# Nanobody substitutions against a bacterial PC4 domain protein

The target was a bacterial transcriptional coactivator p15 (PC4) C-terminal domain-containing protein.

Target sequence: MAETVEELTISYEEDGVVVTDELDKVILSKGAWATVLYKYRSWDKAKNGYGPVAFTIRRYRKQNGEYKQQSKFTISSEDQARKIIGALEGWIGKN

Starting nanobody, numbered sequentially along the chain: QVKLQESGGGLVQPGGSLRLSCASSVPISRFYWMGWYRQAPGKQRELVAGINRPGQTYYADSVKGRFTISRDDAKNTVFLQMNSLTTEDTAVYYCNAKSGTRTGYNSYWGQGTQVTVSS

Backbone model:
Amino acid sequence: MAETVEELTISYEEDGVVVTDELDKVILSKGAWATVLYKYRSWDKAKNGYGPVAFTIRRYRKQNGEYKQQSKFTISSEDQARKIIGALEGWIGKN
Amino acid sequence: QVKLQESGGGLVQPGGSLRLSCASSVPISRFYWMGWYRQAPGKQRELVAGINRPGQTYYADSVKGRFTISRDDAKNTVFLQMNSLTTEDTAVYYCNAKSGTRTGYNSYWGQGTQVTVSS
């Protein structure tokens, strides 16, 4: 799909609607394996509008000059995100 | 259907500047990625600069600080301002745009514009 991590996206559109709307991304690592954190929103047909902001982490492996998605994990709410942040900050320690 | 046309290339002395334009036949808001790539004779095509839908920009290390990518949605055009040019910047510069689909993506390329930096 993409030759560089910078070109990677989760965005796509269908029938004139951006179904997955990538709002931002953070490259957590790059190289033969790449890990990217995305901020996004999804079109909700029932509401005729976008749902709440969510986050997803995607891992990719570079194969034949292109990154191929290997796994994903979705952080589906702000509450889940805050729990993850709190746990990680607690384990890593405060300086 | 989708057509990209580059312009603005030419011959310039080292230290000079050029501004490349890439005009799209369709609204550029359709694309999640637009980028400038270059290919020198005998070398592989390389990404020089890019801009995504949220407006984040990327620059290759060799051009960072000298080149600026920008977009004008009203004109359906992406620009590459190239300053402080050196002979190593000599190449054919290609505009690329990508749009996402349910199962993949479409990739569109211009025909290229020659940039020659020589004294």

Every structure here was computed, and every gain, loss or tie is a prediction rather than a measurement.

## CDR3 and the target's Ser11 to Asp15

The first trial put serine in place of the binder's Arg102, and this appeared to have no effect on predicted binding. Arginine had formed a salt bridge with the target's Glu14, whereas serine only grazed the target's Tyr12. That charge pair seemed dispensable, and the starting design remained the reference, our best design so far.

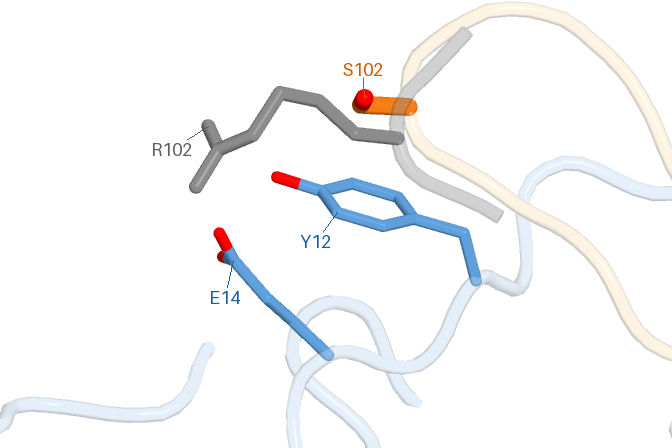
Serine in place of Arg102, with the old side chain gray, the new one orange and the target's Tyr12 and Glu14 blue. Each close-up shows one of several predicted models, with close polar atoms joined by dashes; a bond that most other predictions lack is treated as absent in the text.

With aspartate in place of Gly100 and lysine in place of Arg102, predicted affinity held steady. Asp100 lay against the target's Tyr12 and made a backbone hydrogen bond with its Glu13, both of which glycine had only brushed. Lys102 formed a salt bridge with the target's Asp15, and the binder's Arg53 gained a hydrogen bond to its Ser11. The added contacts brought no net benefit, so neither substitution was kept.

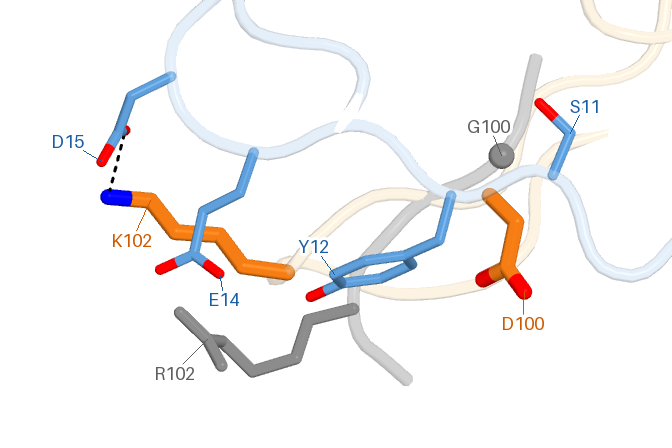
Aspartate at 100 and lysine at 102, with the target's Ser11, Tyr12, Glu14 and Asp15.

The variant with asparagine in place of Gly100 was predicted to engage the target more strongly than the reference did. Like aspartate, asparagine met the target's Tyr12 and Glu13, but it also hydrogen-bonded to the backbone of Ser11. Its amide can donate a hydrogen bond and adds no negative charge beside an acidic surface, which may explain the gain. The binder's Arg53 also bonded to Ser11, and its Arg102 paired with the target's Asp15. This became the reference.

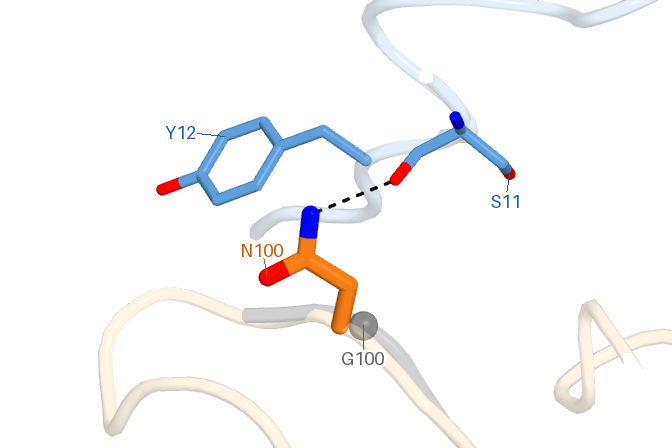
Asparagine in place of Gly100, with the target's Ser11 and Tyr12.

Lysine in place of Arg102, now on its own, appeared to leave predicted binding unchanged. Either positive side chain formed a salt bridge with the target's Asp15, so we stayed with arginine.

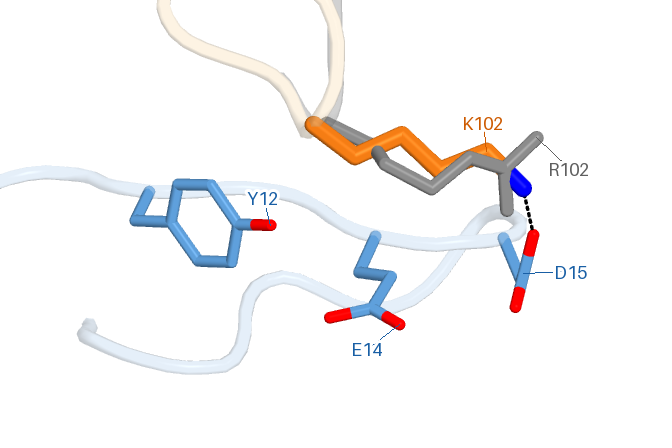
Lysine in place of Arg102, with the target's Tyr12, Glu14 and Asp15.

## Lys98 and the CDR1 loop

For the variant with proline in place of Lys98, in CDR3, predicted affinity declined sharply. Lysine had rested against the target's Glu7, in a helix, and proline hardly reached it. The binder's Gln56 also lost its hydrogen bond to the backbone of the target's Lys25, and new contacts with the target's Asp21 and Glu22 did not compensate. Losing a long, positive side chain probably mattered, though proline may also have strained the backbone. Lys98 stayed.

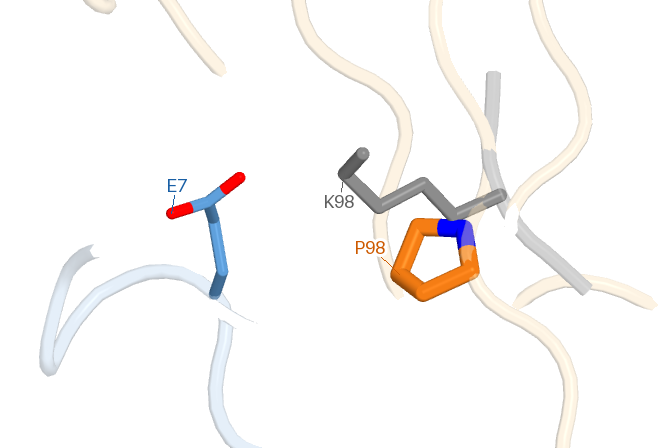
Proline in place of Lys98, with the target's Glu7.

With serine in place of Arg30, in CDR1, the binder engaged the target more strongly in the model. Arginine had leaned on the target's Glu13, while serine made only glancing contact. The contacts do not explain this gain, since we might have expected arginine to suit a glutamate. Ser30 joined Asn100 in the reference.

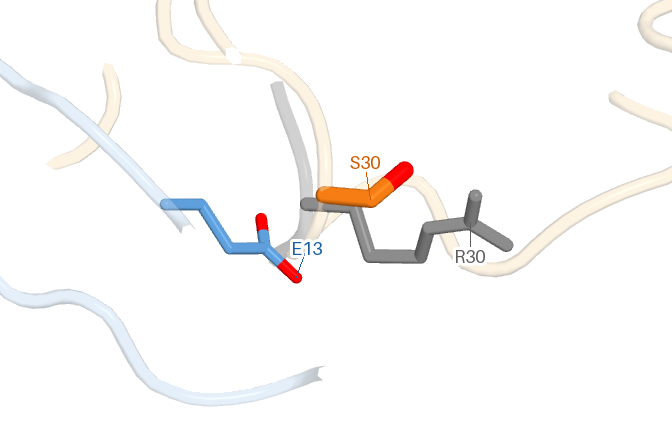
Serine in place of Arg30, with the target's Glu13.

Valine in place of Tyr32 appeared to make no difference to predicted binding. Both side chains sat against the target's Thr9 and Ser11, suggesting that a small nonpolar group could stand in for the ring. The binder's Pro54 picked up contact with the target's Glu22, but the reference was unchanged.

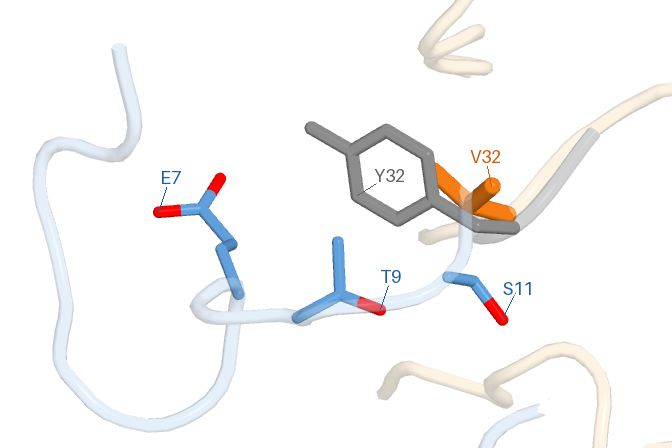
Valine in place of Tyr32, with the target's Glu7, Thr9 and Ser11.

With tyrosine in place of Lys98, predicted affinity fell steeply. In this reference, lysine both lay along the target's Glu7 and formed a salt bridge with it. The tyrosine variant could not be placed reliably on the target, so we had no new contacts to read. Together with the proline result, this suggested a need for lysine's charge and flexible reach, and we kept it.

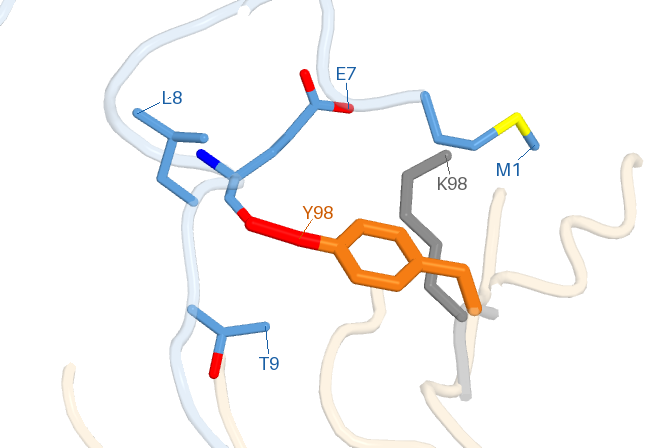
Tyrosine in place of Lys98, with the target's Met1, Glu7, Leu8 and Thr9.

## Aromatic side chains and position 100

The variant with glutamine in place of Tyr58, in CDR2, and serine in place of Tyr105, in CDR3, was predicted to engage the target far less strongly than the reference did. Gln58 still met the target's Glu6, but Ser105 gave up tyrosine's light contact with its Met1 and Thr9. The binder also lost the Arg53 hydrogen bond to the target's Ser11 and the Lys98 packing against its Glu7. We could not assign the loss to either substitution, and both were dropped.

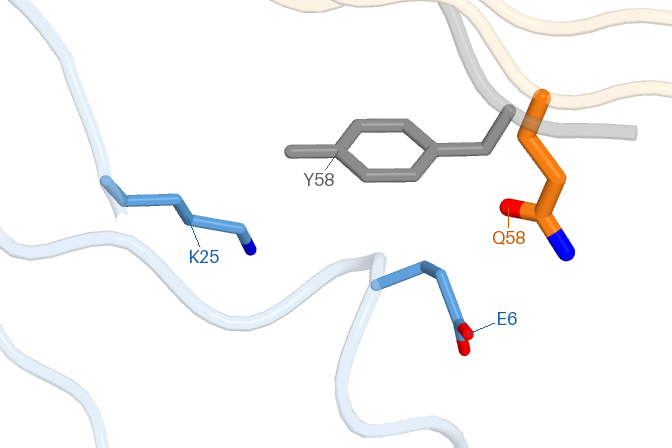
Glutamine in place of Tyr58, with the target's Glu6 and Lys25.

Alanine in place of Asn100 appeared to impair predicted binding. Alanine touched the target's Tyr12 and preserved the backbone hydrogen bond with Glu13, but the bond to the Ser11 backbone disappeared. So did the links from the binder's Arg53 to the target's Ser11 and from Arg102 to its Asp15. This pointed to the amide itself as the useful feature, and Asn100 stayed.

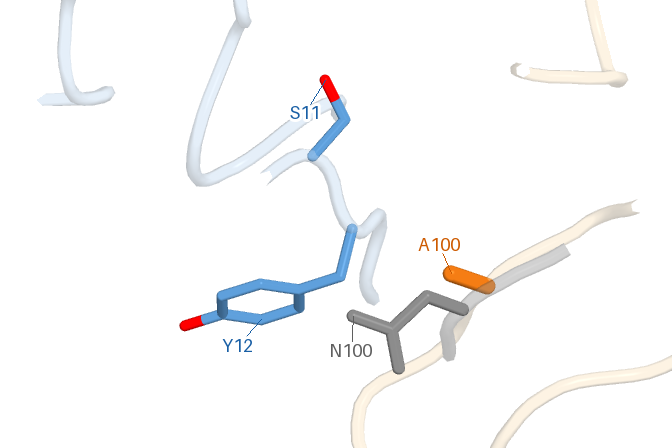
Alanine in place of Asn100, with the target's Ser11 and Tyr12.

For the variant with tryptophan in place of Tyr105, predicted affinity held steady. The larger ring settled against the target's Met1 and Thr9, which tyrosine had only skimmed. Fuller contact evidently added little here, and tyrosine was retained.

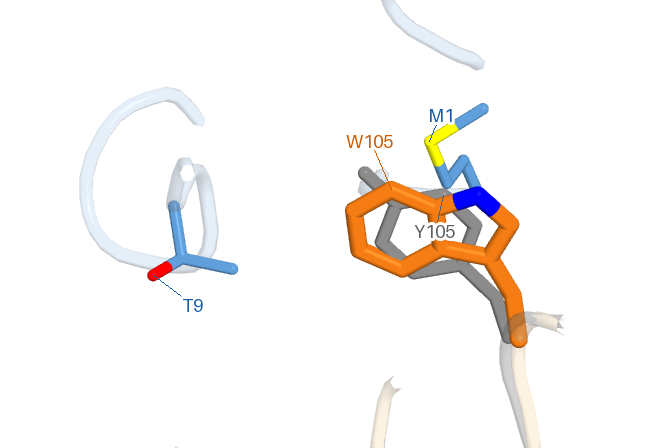
Tryptophan in place of Tyr105, with the target's Met1 and Thr9.

With phenylalanine in place of Trp33, in CDR1, the binder was predicted to engage the target less strongly. Tryptophan had covered the target's helical Glu6 and Glu7, while phenylalanine reached only Glu7. Glutamates offer nonpolar stems as well as charged tips, and the broader ring probably made better use of them. Trp33 stayed.

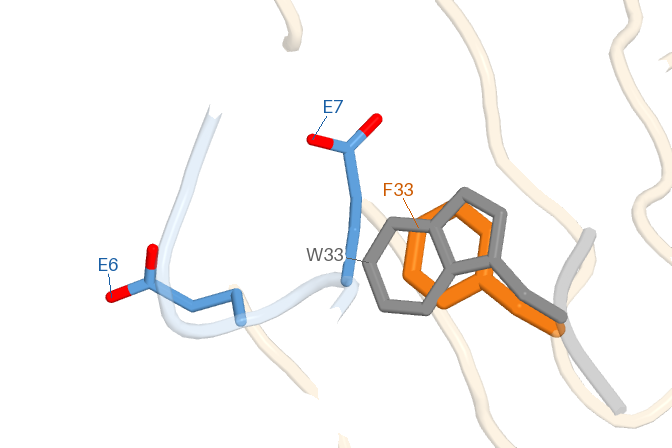
Phenylalanine in place of Trp33, with the target's Glu6 and Glu7.

Arginine in place of Tyr32 appeared to impair predicted binding severely. It still met the target's Thr9 and Ser11, but the binder's Arg53 lost its hydrogen bond to Ser11, while its Tyr105 gained one to the backbone of the target's Met1. Since valine had been tolerated, the likely problem was a long, charged side chain against uncharged neighbors. We kept tyrosine.

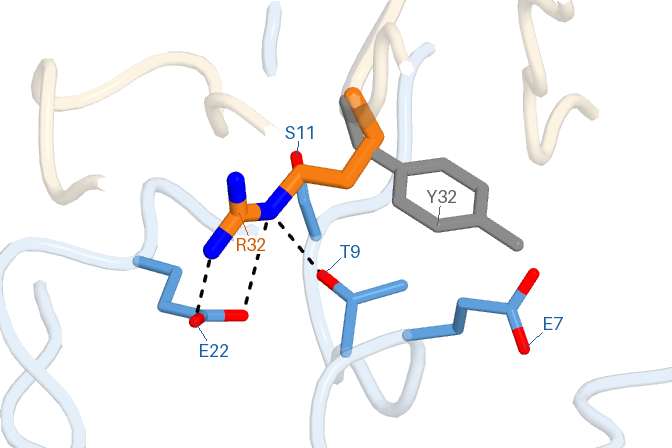
Arginine in place of Tyr32, with the target's Glu7, Thr9, Ser11 and Glu22.

## CDR2 and the tip of CDR3

With tryptophan in place of Arg53, in CDR2, predicted affinity declined. Arginine had supplied a hydrogen bond to the target's Ser11 and a salt bridge with its Glu13. Tryptophan instead lay against the target's Val18 and Glu22 and hydrogen-bonded to Asp21, and the binder's Pro54 gained contacts nearby. These apparently could not replace arginine's polar interactions, so Arg53 remained.

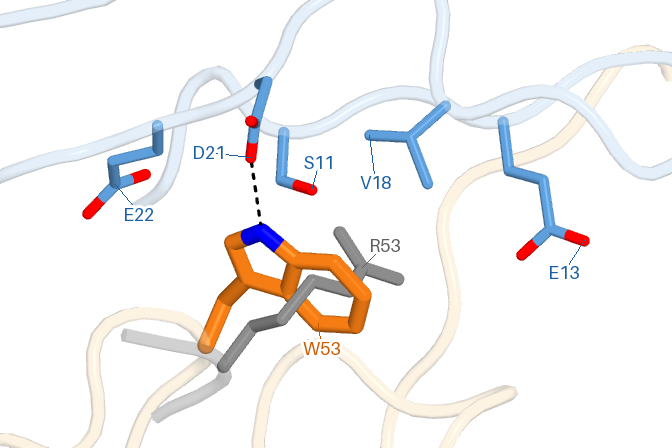
Tryptophan in place of Arg53, with the target's Ser11, Glu13, Val18, Asp21 and Glu22.

The variant with glutamine in place of Arg102 and tyrosine in place of Thr103 engaged the target more strongly in the model than the reference did. Arginine's salt bridges with the target's Glu14 and Asp15 gave way to a hydrogen bond with Asp15 and a backbone hydrogen bond with Glu13, while contact with Glu14 persisted. The binder's Thr101 now met Glu13 too. Neither residue at 103 made lasting contact with the target, but tyrosine could have shaped the loop, so the credit belonged to the pair. Both entered the reference.

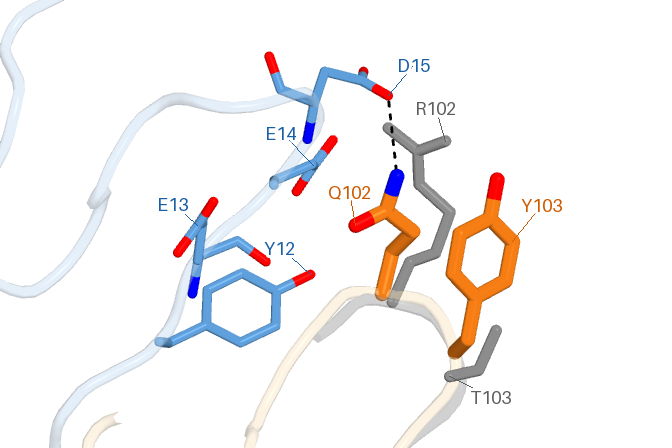
Glutamine at 102 and tyrosine at 103, with the target's Tyr12, Glu13, Glu14 and Asp15.

Tryptophan in place of Tyr58 appeared to have no effect on predicted binding. It maintained contact with the target's Glu6 and extended to its Lys25, but the extra reach brought no advantage and was not adopted.

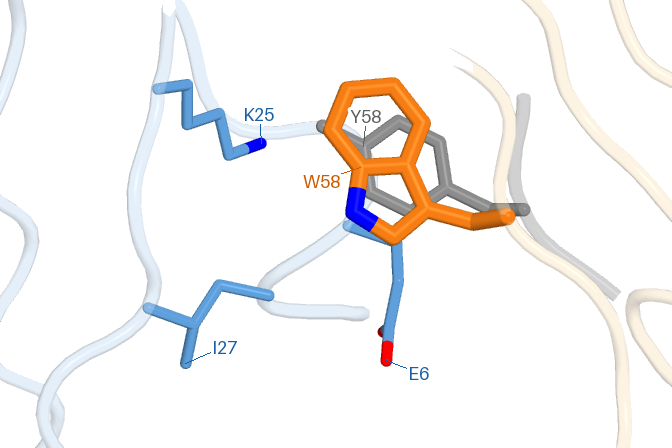
Tryptophan in place of Tyr58, with the target's Glu6, Lys25 and Ile27.

For the variant with proline in place of Tyr58, predicted affinity improved. Proline still rested against the target's Glu6. The binder's Arg53 and Pro54 gained contact with the target's Glu22 and Asp24, respectively, while its Gln56 lost packing against Asp24. Proline's rigid ring may have adjusted how CDR2 sat on the target's strand. This became the reference.

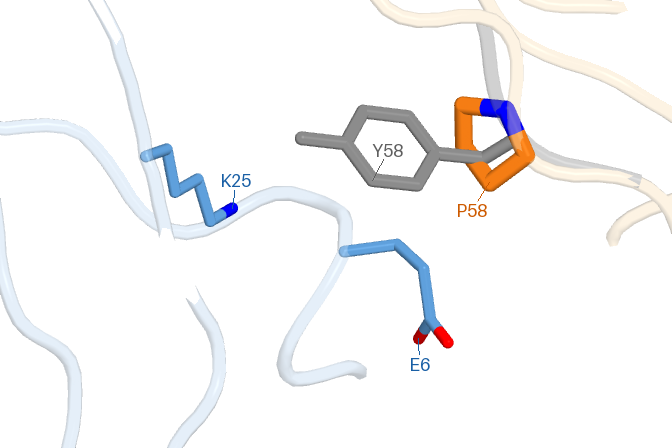
Proline in place of Tyr58, with the target's Glu6 and Lys25.

## What the target wants from a binder

The best design carried Ser30, Pro58, Asn100, Gln102 and Tyr103. It was predicted to bind far better than the starting nanobody, with a confidently modelled interface.

Final sequence: QVKLQESGGGLVQPGGSLRLSCASSVPISSFYWMGWYRQAPGKQRELVAGINRPGQTPYADSVKGRFTISRDDAKNTVFLQMNSLTTEDTAVYYCNAKSNTQYGYNSYWGQGTQVTVSS

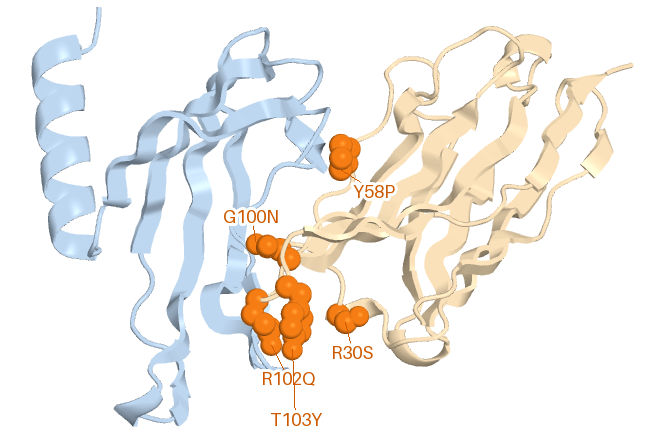
The final complex, with the target pale blue, the binder pale orange and the side chains that differ from the start as orange spheres.

At the target's helical Glu6 and Glu7, the predictions favored a broad tryptophan at binder position 33 and a positive lysine at 98. Along the target's Ser11 to Glu13, they favored arginine at 53 and asparagine's neutral amide at 100. The binder's Tyr37 hydrogen-bonded to the target's Glu7, and its Pro54 and Gln56 met the strand from Glu22 to Lys25, though these positions were never varied.

Around that core, the predictions favored serine at 30, proline at 58, and glutamine at 102 together with tyrosine at 103. Position 32 accepted tyrosine or valine, and larger rings at 58 or 105 added nothing. They argued against proline or tyrosine at 98, phenylalanine at 33, tryptophan at 53, alanine at 100, arginine at 32, and glutamine at 58 combined with serine at 105. Although this face of the target is acidic, positive charge was favored only at particular sites, with uncharged side chains doing as well or better at 30, 32 and 102.